Editing a minibinder against an Oligoflexus nucleotidyltransferase family protein

Target sequence: MAIKISFDAQQLQEFCEEQKVKRLALFGSVLRDDFSPNSDIDVLVEFEEGQTPSLLWWPDMLERLSKIFGGRKVDLVTLKSLNPRLKPIVLAEAVNQYVQKR

Starting binder: SPLLAELARRIKRLAPRLEAVAGKDPQAYIDTLDEIISVIERYDRITTEPAAKERARRLLAFFRRRRHNYLNPR

A model of the two together, with the target as the first chain:
């Protein structure tokens, strides 16, 4: 549905292209009326096959996403890393912000 | 740096295990996260370079937060 935050879509596109992201979506409180200045940004990401960045570099990647989302903390997960209880809930509500063209 | 290369190698070995269990076995996922955290803690204790300690601190914050969020879903 409607997300409760504004951000620079060009910066997000550049991030996704550089990191080989296939799809990036938002879920969680950013979609709801209880979203607040202290709320984290929950991000679902899918990388191109074989292109998932080393976990060693994930903090750098999260810092860049945080800057794109106004300095907020970012919780970045892949579909494979979701708690199984949450997976159907997240898939039902997630709102795409970037989808790689073929 | 031999220490960073060793850290990178250990994380690279553990990452597929984390992926393999994440959607299937919550206890194994947490155990694997704890192993990764332990490896980074050892690296932090051994390294003396300020930039390397900063990287270790950021990695620990990331994996500890991921552990917490996995156990406390919203």
């Amino acid at each position: 549905m409607a997300i409760k935050i504004s951000f620079d879509a060009q910066q997000l596109q550049e991030f996704c292209e550089e990191q080989k992201v296939k799809r990036l979506a938002l879920f969680g409180s950013v979609l709801r009326d209880d979203f607040s200045p202290n709320s984290d940004i929950d991000v679902l990401v899918e990388f191109e096959e074989g292109q998932t960045p080393s976990l060693l570099w994930w903090p750098d990647m999260l810092e860049r996403l945080s800057k794109i989302f106004g300095g907020r903390k970012v919780d970045l997960v892949t579909l494979k890393s979701l708690n199984p209880r949450l997976k159907p809930i997240v898939l039902a509500e997630a709102v795409n912000q970037y989808v790689q063209k073929r | 740096s031999p220490l960073l290369a060793e850290l990178a190698r250990r994380i690279k070995r553990l990452a597929p295990r984390l992926e393999a269990v994440a959607g299937k076995d919550p206890q194994a996922y947490i155990d694997t996260l704890d192993e990764i955290i332990s490896v980074i803690e050892r690296y932090d204790r051994i390294t003396t370079e300020p930039a390397a300690k900063e990287r270790a601190r950021r990695l620990l914050a990331f994996f500890r937060r991921r552990r917490h969020n996995y156990l406390n879903p919203r």

All structures here are computed, as is every verdict on whether an edit helps, harms or leaves binding alone; none is measured.

Mutant 1 has arginine in place of Tyr70, a residue in the binder's third helix that rests against target Asn83 and hydrogen-bonds to it through its own backbone. Predicted affinity decreases. Arg70 finds no lasting partner, and binder Pro73 leaves target Leu86. A flexible, charged chain is probably a poor substitute for a flat ring here.

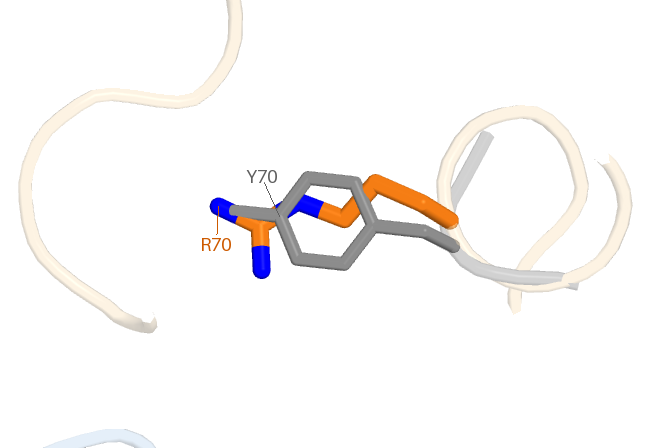
Arginine in place of Tyr70, with the old side chain gray and the new one orange; target residues, blue in these close-ups, are too distant to appear. The close-ups each come from a single predicted structure, whose polar contacts are dashed; the description keeps to bonds found in a majority of the models.

Mutant 2 puts alanine in place of Leu59, which lies in helix 3 against target Leu56 and Pro59. The modelled interaction gets much weaker, and no reliable bound arrangement emerges. Trimming leucine to a methyl group likely leaves a gap in a nonpolar part of the interface.

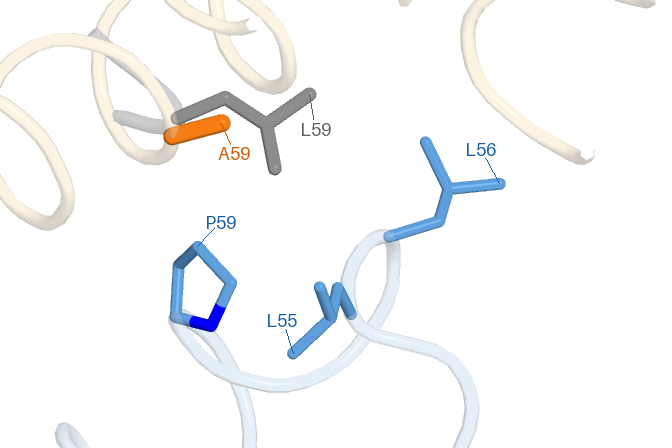
Alanine in place of Leu59, overlaid on the earlier pose with target Leu55, Leu56 and Pro59.

Mutant 3 carries two edits in helix 1: tyrosine in place of Ala8, which only grazes target Leu56, and glutamate in place of Lys12, which has no stable contact. Predicted affinity increases greatly, and this becomes the parent sequence. Both new side chains lie against Leu56, as does binder Ile11, and Glu12 hydrogen-bonds to target Ser54. Fuller burial of the leucine plausibly helps, though the credit cannot be divided between the edits.

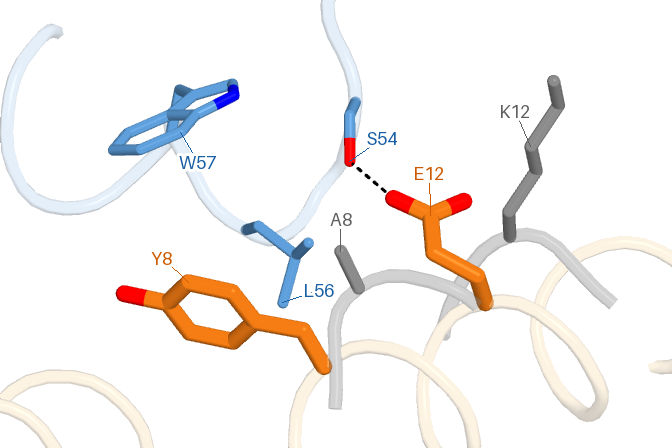
Tyrosine in place of Ala8 and glutamate in place of Lys12, with target Ser54, Leu56 and Trp57.

Mutant 4 has aspartate in place of Glu19. This helix 1 residue paired with target Lys80 in the starting design but has no steady partner in the parent sequence. The mutant is superior by the score, and the edit is carried forward. Asp19 forms a salt bridge with Lys80, suggesting that the shorter, less mobile chain holds the same charge in a better spot.

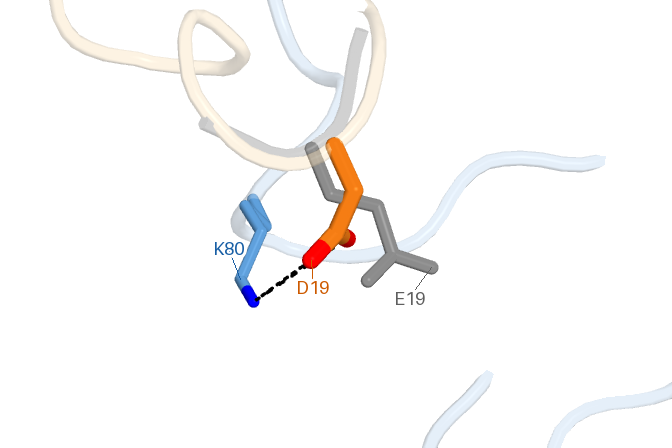
Aspartate in place of Glu19, with target Lys80.

Mutant 5 again places arginine in place of Tyr70, whose contacts now span target Leu82, Asn83 and Pro84. The modelled interaction gets far weaker. Arg70 manages only a hydrogen bond to the backbone of target Ser81, while binder Asp19 and Gly23 both release target Lys80. One polar link apparently cannot replace the ring's broad contact with this loop.

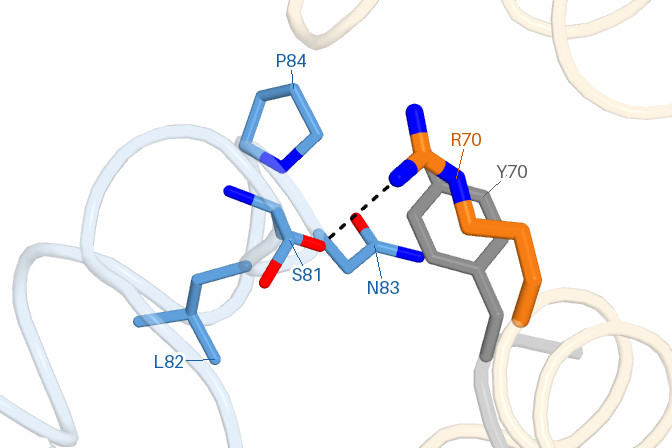
Arginine in place of Tyr70, with target Ser81, Leu82, Asn83 and Pro84.

Mutant 6 has methionine in place of Asp19, the salt-bridge partner of target Lys80. Predicted affinity decreases, so aspartate stays. Met19 makes no persistent contact, as might be expected of an uncharged chain facing a lysine. Together with mutant 4, this suggests that both charge and length matter here.

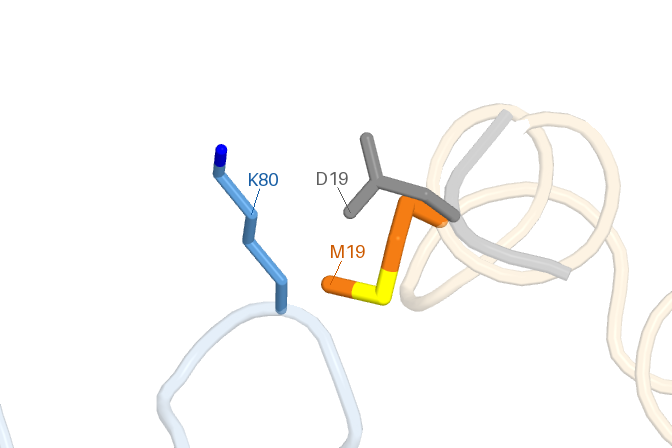
Methionine in place of Asp19, with target Lys80.

Mutant 7 combines tyrosine in place of Arg58 with histidine in place of Tyr70. Arg58, in helix 3, touches target Pro59 and forms salt bridges with Asp60 and Glu63, while Tyr70 covers target Leu82 through Pro84. By the score, the pair is far inferior. The model yields no dependable complex, so there are no new contacts to read, and either edit or both could be responsible.

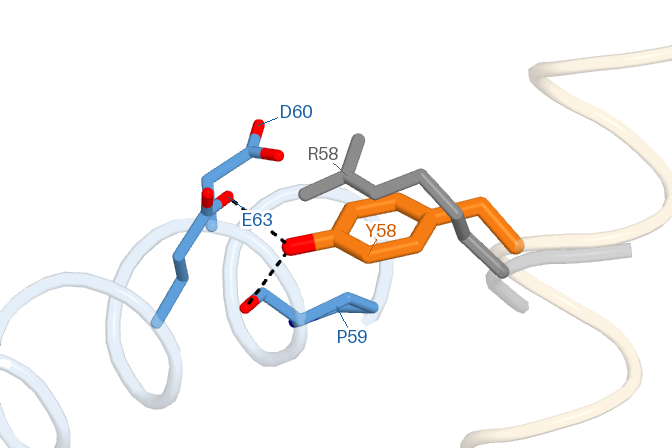
Tyrosine in place of Arg58, with target Pro59, Asp60 and Glu63.

Mutant 8 introduces tyrosine in place of Gly23 and tryptophan in place of Leu59. Gly23, in the loop after helix 1, shares a backbone hydrogen bond with target Lys80; Leu59 meets target Leu56 and Pro59. Predicted affinity decreases sharply. Tyr23 reaches target Leu82, Asn83 and Pro84, and Trp59 keeps the leucine's partners while adding a hydrogen bond to the Leu56 backbone. However, binder residues 19, 22 and 23 all lose Lys80. The added bulk may shift the binder, although neither edit is isolated.

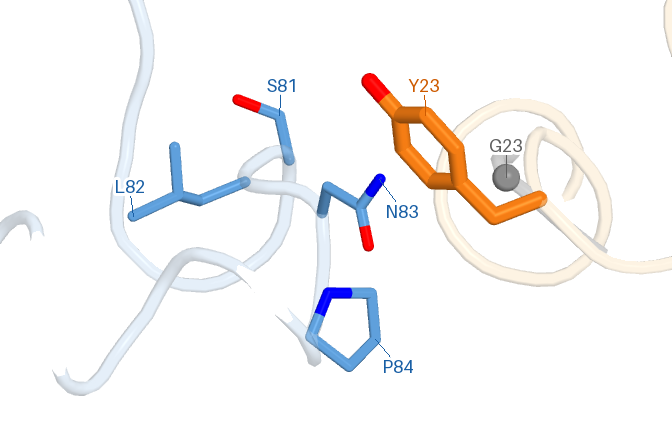
Tyrosine in place of Gly23, with the old binder overlaid on the new pose beside target Ser81, Leu82, Asn83 and Pro84.

Mutant 9 has lysine in place of Tyr70, the ring lying along target Leu82, Asn83 and Pro84. The result is a much weaker modelled interaction. Lys70 settles on nothing, and the binder's hold on target Lys80 disappears too. Like arginine, lysine seems to lack the broad surface that suits this site.

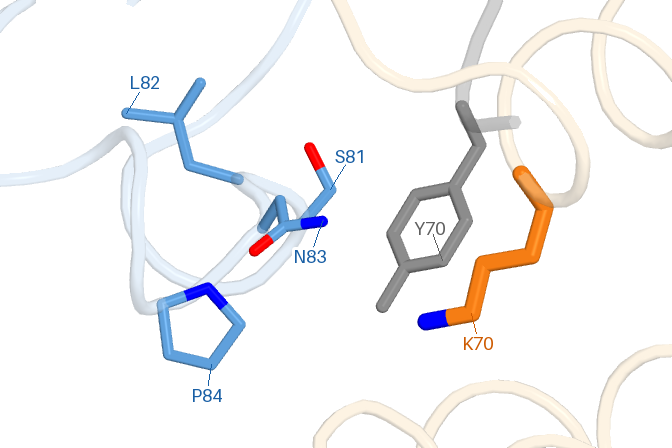
Lysine in place of Tyr70, with target Ser81, Leu82, Asn83 and Pro84.

Mutant 10 makes two edits in helix 1: methionine in place of Tyr8, which leans on target Leu56, and threonine in place of Leu18, which just brushes target Leu55. It is markedly inferior by the score. Met8 has no steady contact, Thr18 remains marginal, and the bonds from binder Glu12 to target Ser54 and from Asp19 to Lys80 are gone. Losing the ring may be the cause, but threonine, a poor helix former, could also unsettle the binder.

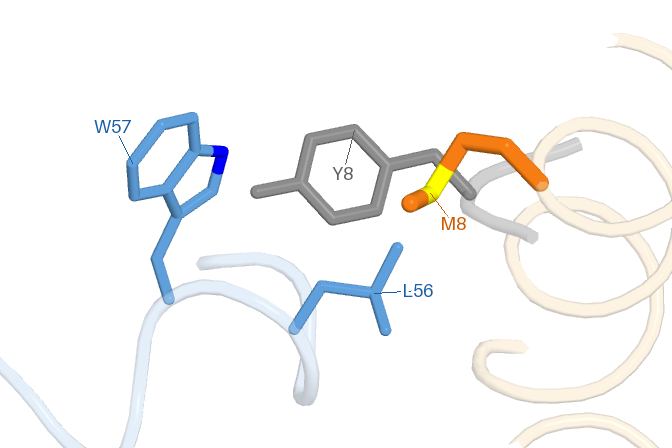
Methionine in place of Tyr8, with target Leu56 and Trp57.

Mutant 11 puts tyrosine in place of Ala22, a loop residue nestled against target Lys80. Predicted affinity decreases substantially. Tyr22 touches target Ser81 and hydrogen-bonds to its backbone, but binder Asp19 and Gly23 lose their bonds to Lys80. The large ring probably prevents the close approach those bonds need.

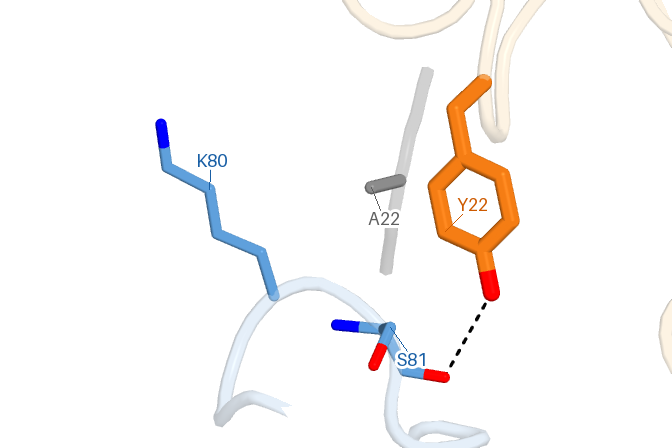
Tyrosine in place of Ala22, with target Lys80 and Ser81.

Mutant 12 alters helix 3 with asparagine in place of Arg55 and leucine in place of Asn69. Arg55 hydrogen-bonds to the backbone of target Leu56, lies against Trp57 and pairs with Asp60; Asn69 touches and hydrogen-bonds to target Asp75. The modelled interaction gets considerably weaker. Asn55, short and neutral, keeps none of the arginine's contacts, and Leu69 still touches Asp75 but cannot hydrogen-bond through its side chain. Either loss could matter.

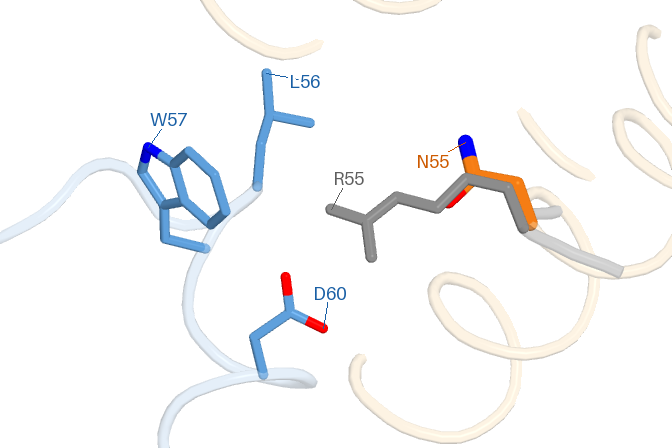
Asparagine in place of Arg55, with target Leu56, Trp57 and Asp60.

Mutant 13 has isoleucine in place of Tyr8, which contacts target Leu56, and alanine in place of Asn69, which bonds to target Asp75. The score ranks it far inferior to the parent sequence. Ile8 still reaches Leu56, but binder Glu12 no longer does, and Ala69 has no partner. The Asp19 salt bridge also breaks. Reduced cover of Leu56 and the missing bond to Asp75 are both plausible causes.

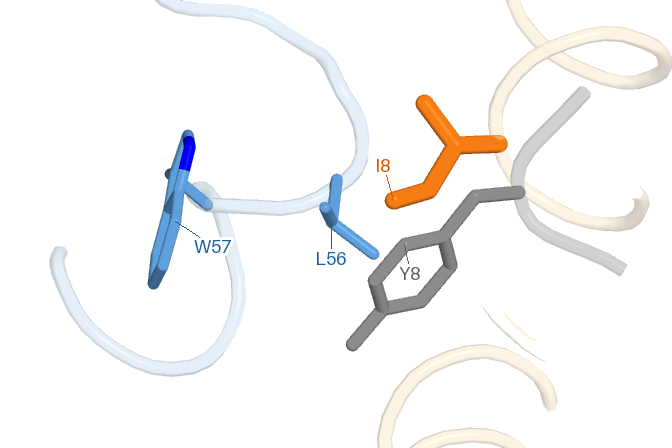
Isoleucine in place of Tyr8, with target Leu56 and Trp57.

Mutant 14 has leucine in place of Ala22, the small side chain next to target Lys80. Predicted affinity decreases. Leu22 touches both Lys80 and Ser81 of the target, yet binder Asp19 and Gly23 again lose their bonds to the lysine. The penalty is milder than with tyrosine, consistent with a tight spot where added bulk is costly.

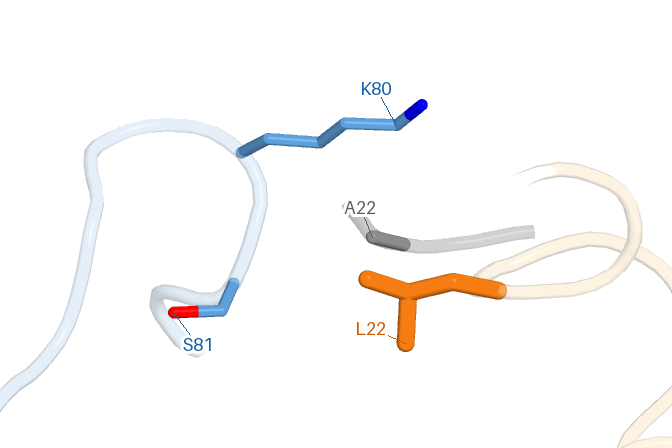
Leucine in place of Ala22, with target Lys80 and Ser81.

Mutant 15 places glutamate in place of Ala15, a helix 1 residue that only skims target Leu55. The modelled interaction gets stronger, and this is the new parent sequence. Glu15 lies along target Ser54 and Leu55, hydrogen-bonding to the serine and to the leucine's backbone, while binder Glu12 gives up its own bond to Ser54. Leu55 begins a target helix, where backbone NH groups tend to be exposed, so the carboxylate probably caps that helix end.

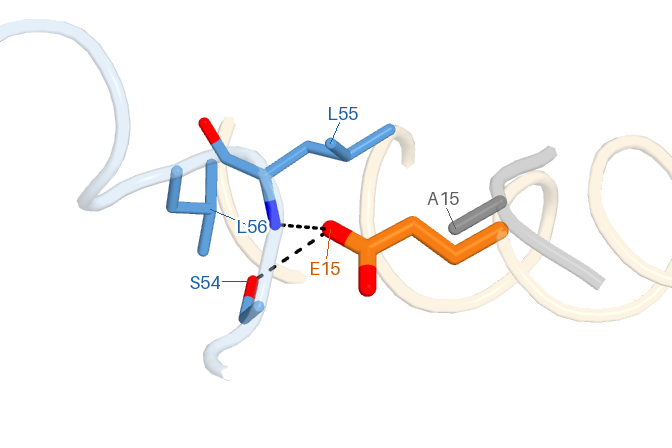
Glutamate in place of Ala15, with target Ser54, Leu55 and Leu56.

Mutant 16 reverses that charge, with lysine in place of Glu15, the hydrogen-bond partner of target Ser54 and Leu55. A large decrease in predicted affinity follows. Lys15 still touches Leu55 but makes neither bond, and binder Asp19 parts from target Lys80. Lysine's charged tip cannot accept hydrogen bonds and is ill suited to the positive end of a helix, which supports the capping interpretation.

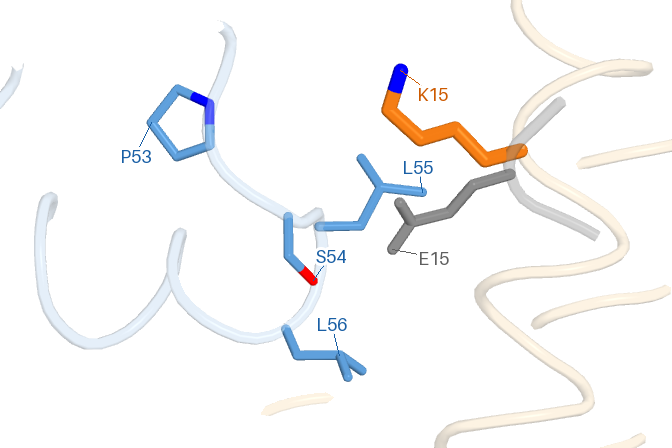
Lysine in place of Glu15, with target Pro53, Ser54, Leu55 and Leu56.

Mutant 17 has isoleucine in place of Arg58, which contacts target Pro59 and pairs with Asp60 and Glu63. Predicted affinity is essentially unchanged, and the parent sequence is kept. Ile58 retains the proline contact without either salt bridge, and binder Arg66 gains a hydrogen bond to target Ser81. The bridges may therefore contribute little, or be offset elsewhere. This casts some suspicion on histidine at position 70 in mutant 7, though tyrosine at 58 is never tested alone.

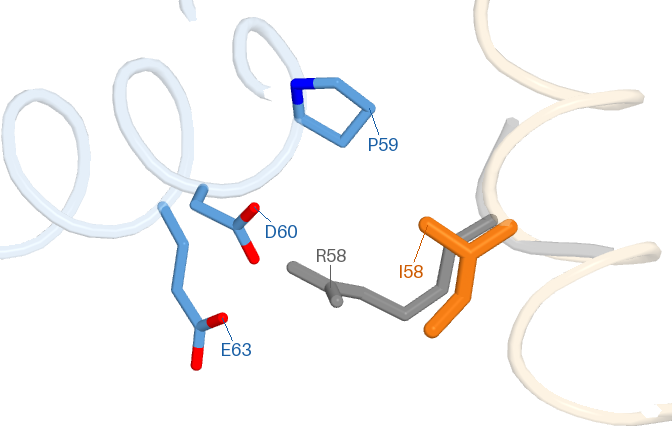
Isoleucine in place of Arg58, with target Pro59, Asp60 and Glu63.

The best design overall is mutant 15, which differs from the start by Tyr8, Glu12, Glu15 and Asp19, all in helix 1. It is far superior to the starting binder by the score, and its interface is predicted with confidence.

Final binder: SPLLAELYRRIERLEPRLDAVAGKDPQAYIDTLDEIISVIERYDRITTEPAAKERARRLLAFFRRRRHNYLNPR

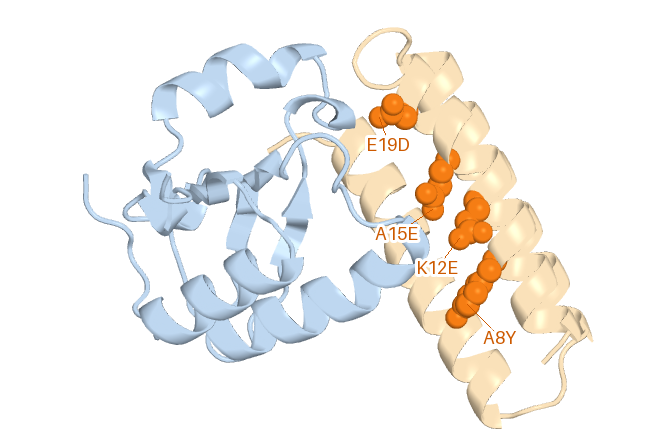
The whole final complex, with the target pale blue, the binder pale orange and the side chains that differ from the start as orange spheres.

Against this target, the predictions favor thorough cover of the nonpolar stretch from Leu55 to Leu62. The binder supplies it with Tyr8, Ile11 and Glu12 on one helix and Leu59, Phe62 and Phe63 on another. Position 59 appears to need more bulk than alanine offers, and position 8 does best with tyrosine, though it is only ever changed alongside another residue. A second patch, target Leu82 through Pro84, prefers tyrosine at binder position 70.

The predictions also favor two precisely placed acids: glutamate at 15 for the helix start at target Ser54 and Leu55, and aspartate at 19 for target Lys80, with small Ala22 and Gly23 letting the loop come close. Binder Arg55, facing target Asp60, and Asn69, facing Asp75, seem worth keeping on the evidence of paired edits, whereas position 58 tolerates isoleucine. The choices to avoid are lysine at 15, methionine at 19, arginine or lysine at 70, and bulk at 22, where new contacts come at the expense of the modelled bonds to Lys80.